# Designing a minibinder against a Vibrio PilZ domain protein

Target, a PilZ domain-containing protein from Vibrio: MGHSISTQTRQYYRLRYPKTERPRIKAWGQQFPVTEISEKGLRLLFSSEVKVGRGTEVEGVVILSSGESVEIKGEVLRLDGAELVIKLAEGPSLKHMTAEQIRIRKKYPGFFDSIKTKNESNRQAD

Starting minibinder, 63 residues: DSEAEKEEIREFIRKQMEEFASDGIGDPELDNEAREILASGNATLEELMRIFAKLMAHEQQNQ

This is the structural model for those sequences.
Amino acid sequence: MGHSISTQTRQYYRLRYPKTERPRIKAWGQQFPVTEISEKGLRLLFSSEVKVGRGTEVEGVVILSSGESVEIKGEVLRLDGAELVIKLAEGPSLKHMTAEQIRIRKKYPGFFDSIKTKNESNRQAD
Amino acid sequence: DSEAEKEEIREFIRKQMEEFASDGIGDPELDNEAREILASGNATLEELMRIFAKLMAHEQQNQ
Repeated sequence: MGHSISTQTRQYYRLRYPKTERPRIKAWGQQFPVTEISEKGLRLLFSSEVKVGRGTEVEGVVILSSGESVEIKGEVLRLDGAELVIKLAEGPSLKHMTAEQIRIRKKYPGFFDSIKTKNESNRQAD
Repeated sequence: DSEAEKEEIREFIRKQMEEFASDGIGDPELDNEAREILASGNATLEELMRIFAKLMAHEQQNQ
């Protein structure tokens, strides 16, 4: 009874944007900064007094820095602090995600290294 | 979408994978897949993008 597939390799990279590179999403007649995006998910900074809850439908457009528009469709999973977490039924393609990651890595090469360094204990070198 | 952009993506991914190749990422099957793709020299753009996404997602999970 205790058998499970305990760990599977994640197939969808989640790109966390540097604060200055956050694209905008147009949804509900408003625009919001996108803090994180993947093929299957999106987080946006939600600063509206309109109540949204789990299951609220989201349809919108993300405007990438290239000027390319990406149509998204999904539903709200939860509010996590100031971030609205959205599960996507339609979202960026693998090519969109790859191009975005490469752009951020080229412009901010240390951004991802600082994330790695935080996860590893510092060991003093002589 | 242009052919120049596709080639830029291909070159960037190969460079990144070469930087990972000597150390591996702690998943033998994924490491072997990445090394085979790098060694073949004939992977499609989609194959390169997919393996890159898997490598980055795996690295992210170990943070």

The binder initially meets the target mainly through helices 1 and 3. Helix 1 lies against target Ile102, Arg105 and Lys106. Helix 3 covers target Leu94, Lys95, Thr98 and Gln101 and reaches target Arg10, Tyr13 and Arg14. All structures and binding effects here are computed, not measured.

## Along helix 3

How does R50K affect binding compared with the starting design?

Result: It probably underperforms by a wide margin. Binder Arg50 rests against target Leu94, whereas the lysine mutant has no reliable placement. Since the charge is preserved, arginine's reach or flat guanidinium group may be what matters. Arg50 stays.

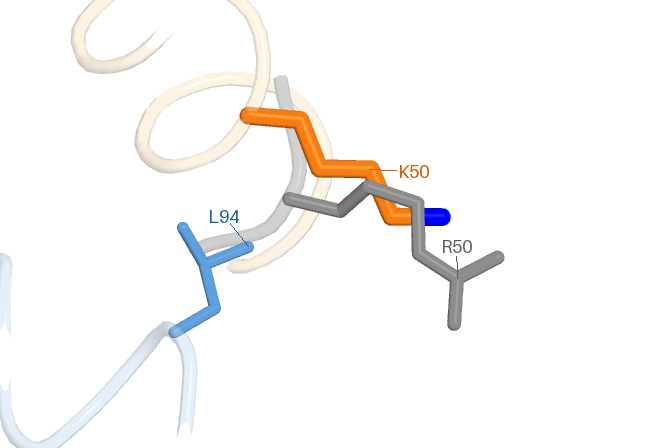
R50K near target Leu94, with the old side chain gray, the new one orange and target residues blue. Only one of the repeated predictions is pictured each time, with dashes for its possible hydrogen bonds; the description keeps to bonds found in a majority of the models.

Does the E59F and Q61N mutant outperform the starting design?

Result: Yes, it is predicted to, and both substitutions are carried forward. Binder Gln61 lay against target Arg10, and the shorter Asn61 hydrogen-bonds to that residue's backbone. Binder position 59 has no stable contact before or after. Binder Gln16 and Gln60 gain hydrogen bonds to target Arg105 and Arg14, respectively, while binder Ala57 leaves Arg10. Neither substitution can be credited alone.

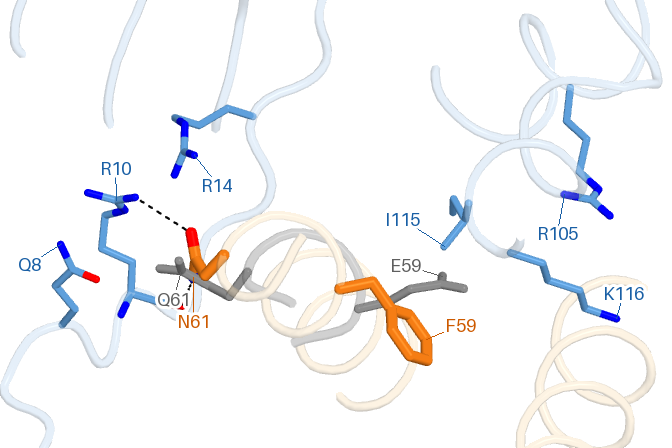
E59F and Q61N, with target residues including Arg10, Arg14 and Ile115.

Are K54S and A57G together harmful or helpful to the complex?

Result: Very harmful, by prediction, so neither is kept. Binder Lys54 had no lasting contact, but Ala57 sat against target Tyr12 and Tyr13. The mutant cannot be placed with confidence. Glycine removes the contacting methyl group, and both substitutions may weaken the helix.

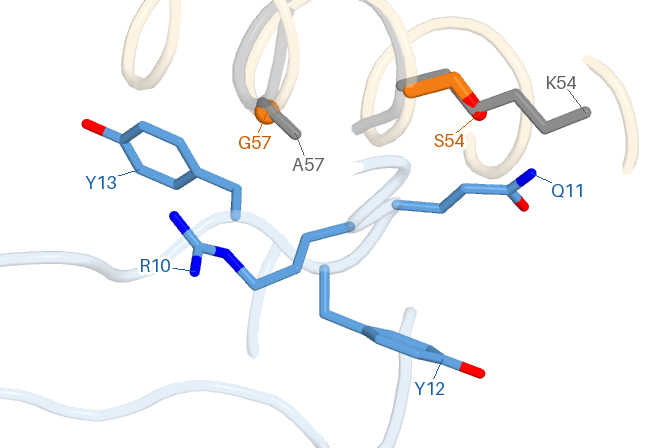
K54S and A57G, laid onto the earlier design's pose, beside target Arg10, Gln11, Tyr12 and Tyr13.

Which word describes the binding consequence of E8D with R50D?

Result: Decline, predicted to be steep. Binder Glu8 formed a salt bridge with target Lys106, while binder Arg50 paired with target Glu39 and touched Leu94. No dependable binding arrangement remains. Aspartate may be too short at position 8 and repelled by Glu39 at position 50. Both are dropped.

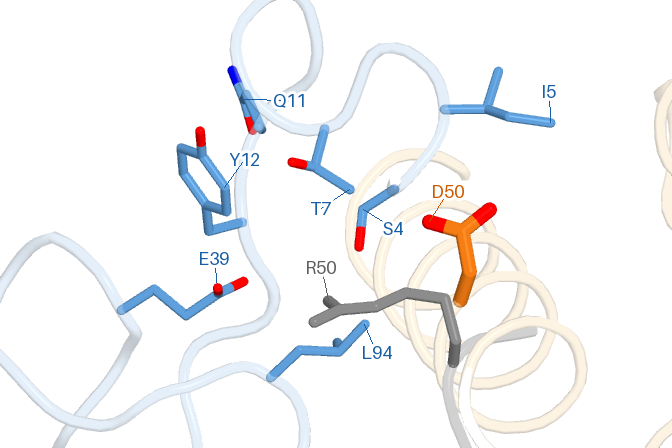
R50D, with target residues including Gln11, Glu39 and Leu94.

How does M49L compare with the best design so far?

Result: It probably binds far less well, so Met49 stays. Both side chains touch target Leu94, Lys95 and Thr98, but the binder shifts. Its Phe52 gains Thr98, while salt bridges to target Lys95 and Glu39 and a hydrogen bond to Arg105 disappear. Branched leucine may fit this surface less easily than flexible methionine.

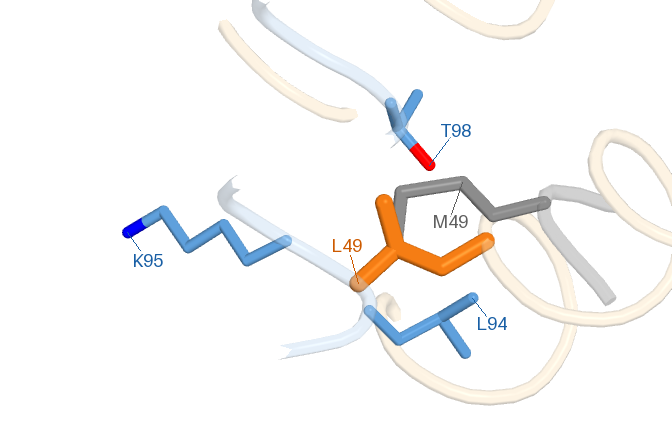
M49L beside target Leu94, Lys95 and Thr98.

Does the A53V and Q60E mutant outperform the best design so far?

Result: No, it is predicted to underperform badly and is discarded. Binder Ala53 grazed target Tyr13 and Leu94, while binder Gln60 lay against target Tyr13 and Arg14, hydrogen-bonding to the latter. The mutant finds no convincing pose. Valine may crowd the interface, or glutamate may fail to replace glutamine as a hydrogen-bond donor.

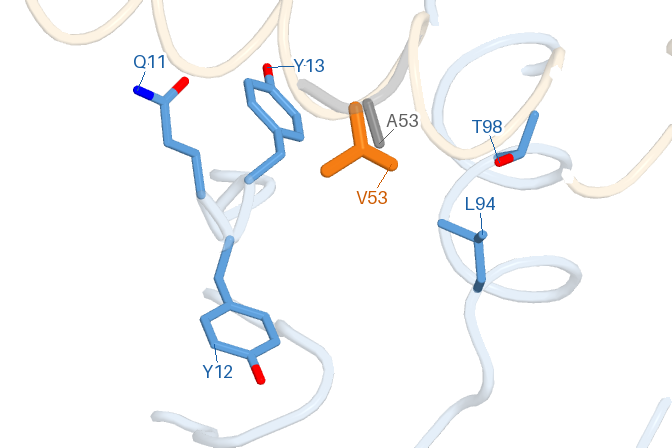
A53V, with target residues including Tyr13, Leu94 and Thr98.

## The aromatic positions and surrounding helices

Is combining F12Y with F52W harmful or helpful?

Result: Helpful, as modelled, and both are carried forward. Binder Tyr12 keeps phenylalanine's contacts with target Ile102 and Arg105. Binder Phe52 touched target Gln101, and the larger Trp52 also reaches Thr98, Ile102 and Arg105, plausibly burying more surface. The binder shifts, bringing its Phe59 to target Ser114 and losing contacts from its Asp1, Ile9 and Gln16. This mutant does not separate the two contributions.

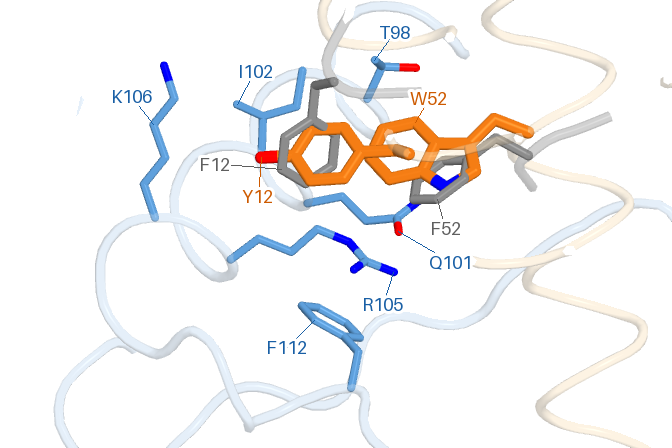
F12Y and F52W, with target residues including Thr98, Gln101, Ile102 and Arg105.

What does A57V mean for binding?

Result: Decline, and a large one in the prediction. Binder Ala57 touched target Tyr13, and valine adds target Gln11 and Tyr12. However, the binder moves: despite new helix 1 contacts, its Arg50 loses target Glu39 and its Trp52 loses target Thr98 and Ile102. The added bulk seems to displace more useful interactions. Ala57 stays.

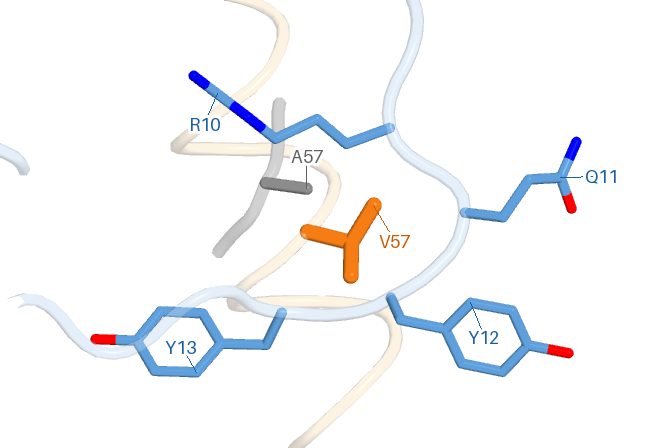
A57V beside target Arg10, Gln11, Tyr12 and Tyr13.

How does N32A fare against the best design so far?

Result: It probably underperforms and is not kept. Binder position 32, in helix 2, makes no persistent target contact with either side chain. Binder Met56 and Phe59 lose contacts while Ile9 gains one. No direct contact explains this, so the effect may pass through the binder's fold.

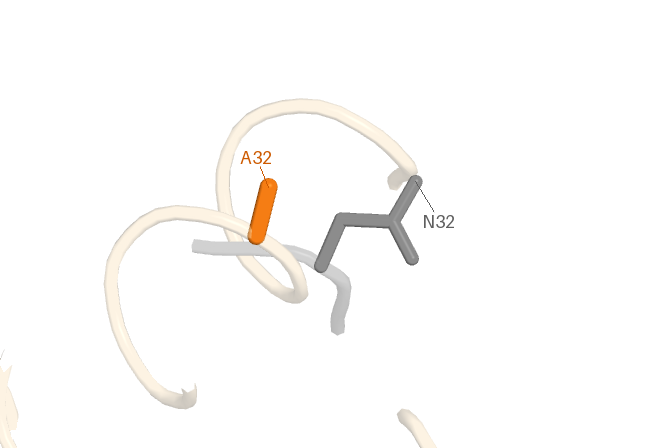
N32A, with no target residue close enough to draw.

Does the E19D and N61S mutant outperform the best design so far?

Result: No, they are predicted to perform alike, and neither substitution is adopted. Binder Glu19 hydrogen-bonded to the backbone of target Ser114, a link the shorter aspartate loses. Binder Ser61 hydrogen-bonds to target Arg10, which Asn61 now only brushed, and binder Arg50 and Ala57 add contacts nearby. Gains and losses may cancel.

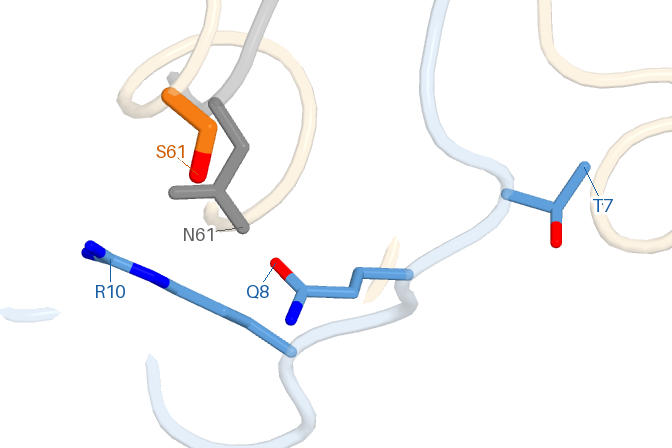
N61S beside target Thr7, Gln8 and Arg10.

Is A57M harmful or helpful to the complex?

Result: Strongly harmful, according to the model, so alanine remains. Like valine, methionine extends the contact from target Tyr13 to Gln11 and Tyr12. Helix 1 gains interactions, but binder Trp52, Met56 and Phe59 lose target Thr98, Phe112 and Ser114, respectively. Bulk here apparently keeps helix 3 from seating well.

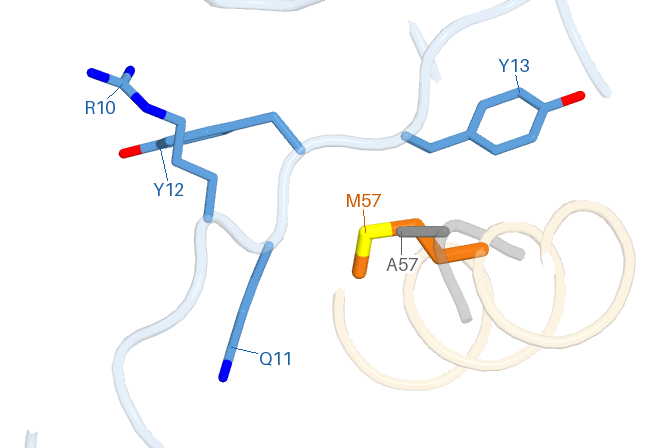
A57M beside target Arg10, Gln11, Tyr12 and Tyr13.

## The face formed by helices 1 and 3

Which word sums up the effect of E19R on binding?

Result: Improvement is predicted, and Arg19 is carried forward. Binder position 19 trades its hydrogen bond to the backbone of target Ser114 for a salt bridge with Asp113. Binder Phe59 moves from target Ser114 to Ile115. A long, positive side chain likely suits the neighbouring aspartate better than another acid does.

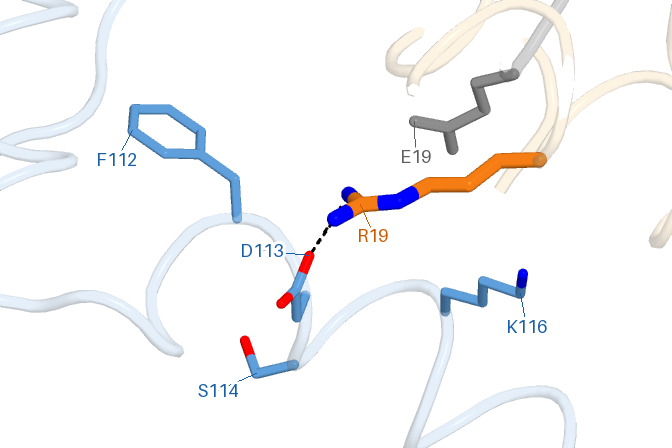
E19R beside target Phe112, Asp113, Ser114 and Lys116.

How does Y12F affect the best design so far?

Result: It probably weakens binding, so binder Tyr12 stays. Both rings lie against target Ile102 and Arg105. This reversal isolates tyrosine's hydroxyl group as useful, although the contacts do not show why.

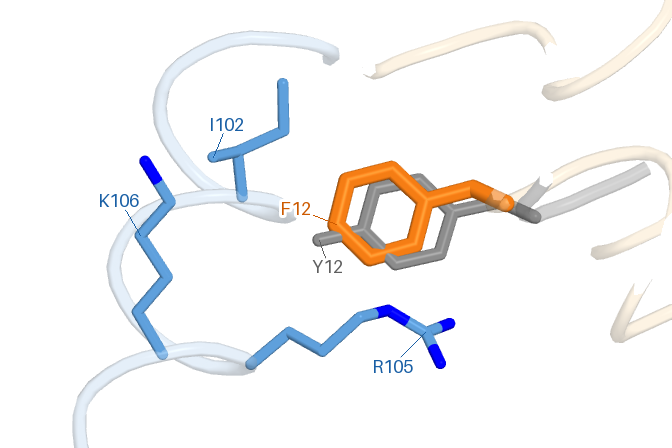
Y12F beside target Ile102, Arg105 and Lys106.

Does the F59L mutant outperform the best design so far?

Result: No, its computed binding is much poorer, and Phe59 is retained. Binder Phe59 rested on target Ile115, whereas leucine meets target Phe112 instead. Binder Gln63 also loses Ile115. The ring's reach may help hold this end of the binder in place.

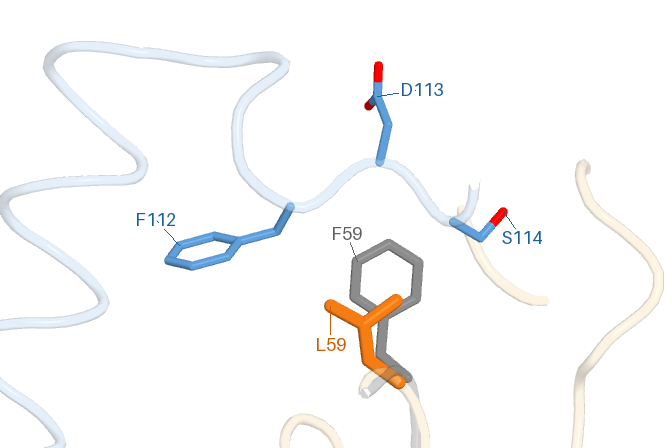
F59L, with the old binder laid onto the new pose, beside target Phe112, Asp113 and Ser114.

Are Y12M and R19E together harmful or helpful?

Result: They are expected to be very harmful, and both are dropped. Binder Met12 keeps target Ile102 but exchanges Arg105 for Lys106. Binder Glu19 loses the bridge to target Asp113 and only skims Arg105 and Lys116. Binder Trp52 and Gln63 also lose contacts. Ring removal and charge reversal may both contribute.

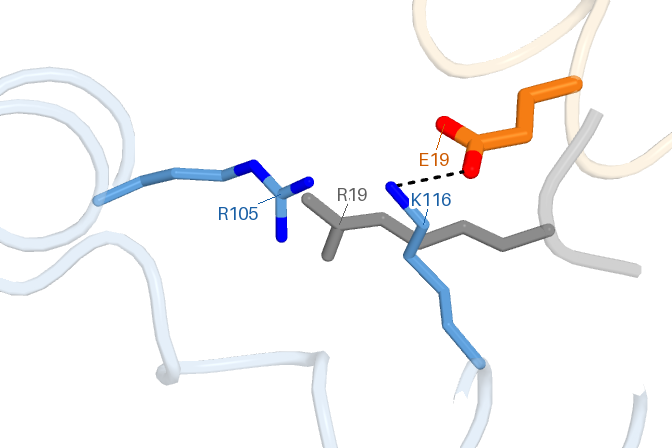
R19E, with the old binder laid onto the new pose, beside target Arg105 and Lys116.

What is the binding consequence of K54L?

Result: Decline, as computed, so Lys54 stays. Binder Lys54 lightly touched target Arg10 and Gln11, and leucine is similarly peripheral, near target Ser6 and Gln11. The pose changes and binder Gln63 leaves target Ile115. The faint local contacts offer little explanation.

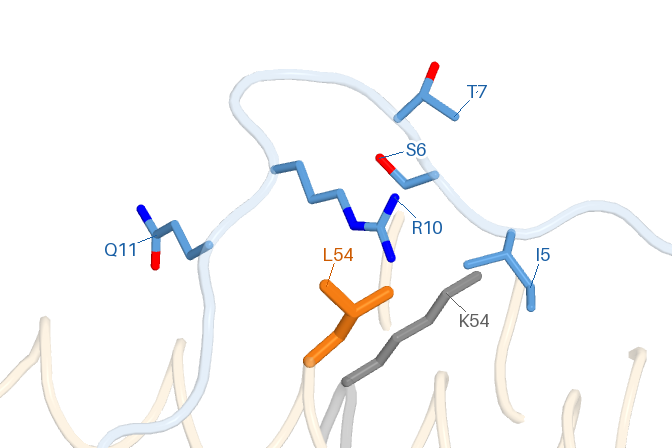
K54L, with target residues including Ser6, Arg10 and Gln11.

## The whole interface

The best design overall carries F12Y, E19R, F52W, E59F and Q61N. It is predicted to bind far better than the start, with a confidently modelled interface.

Final sequence: DSEAEKEEIREYIRKQMERFASDGIGDPELDNEAREILASGNATLEELMRIWAKLMAHFQNNQ

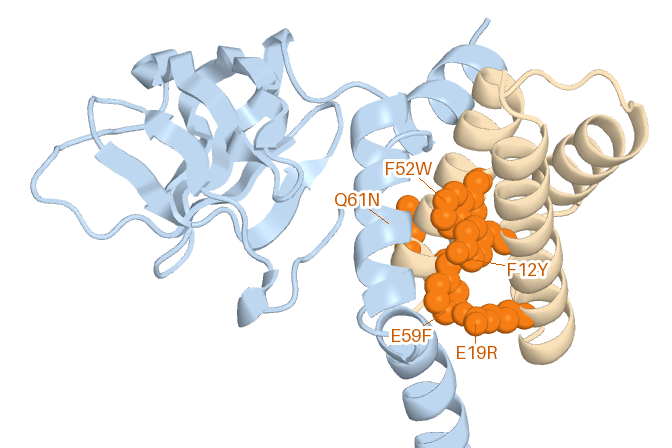
The final complex, with the target pale blue, the binder pale orange and side chains that differ from the start as orange spheres.

On binder helix 1, the predictions favor long, complementary charges: Glu8 for target Lys106 and Arg19 for target Asp113. Between them, they prefer tyrosine at position 12, against target Ile102 and Arg105.

On helix 3, they favor flexible Met49 against target Leu94, Lys95 and Thr98, and Arg50 against target Gln11, Glu39 and Leu94. Binder Trp52 supplies a broad ring for target Thr98, Gln101 and Ile102, though it is never tested alone. Binder Met56 spans target Tyr13, Gln101 and Phe112. Aromatic Phe59 and nearby Gln63 of the binder cover target Ile115, and its Gln60 amide hydrogen-bonds to target Arg14.

The predictions argue against side chains larger than alanine at binder position 57, against N32A and K54L despite their little or no target contact, and against assuming that mild-looking substitutions such as R50K, M49L and F59L are safe.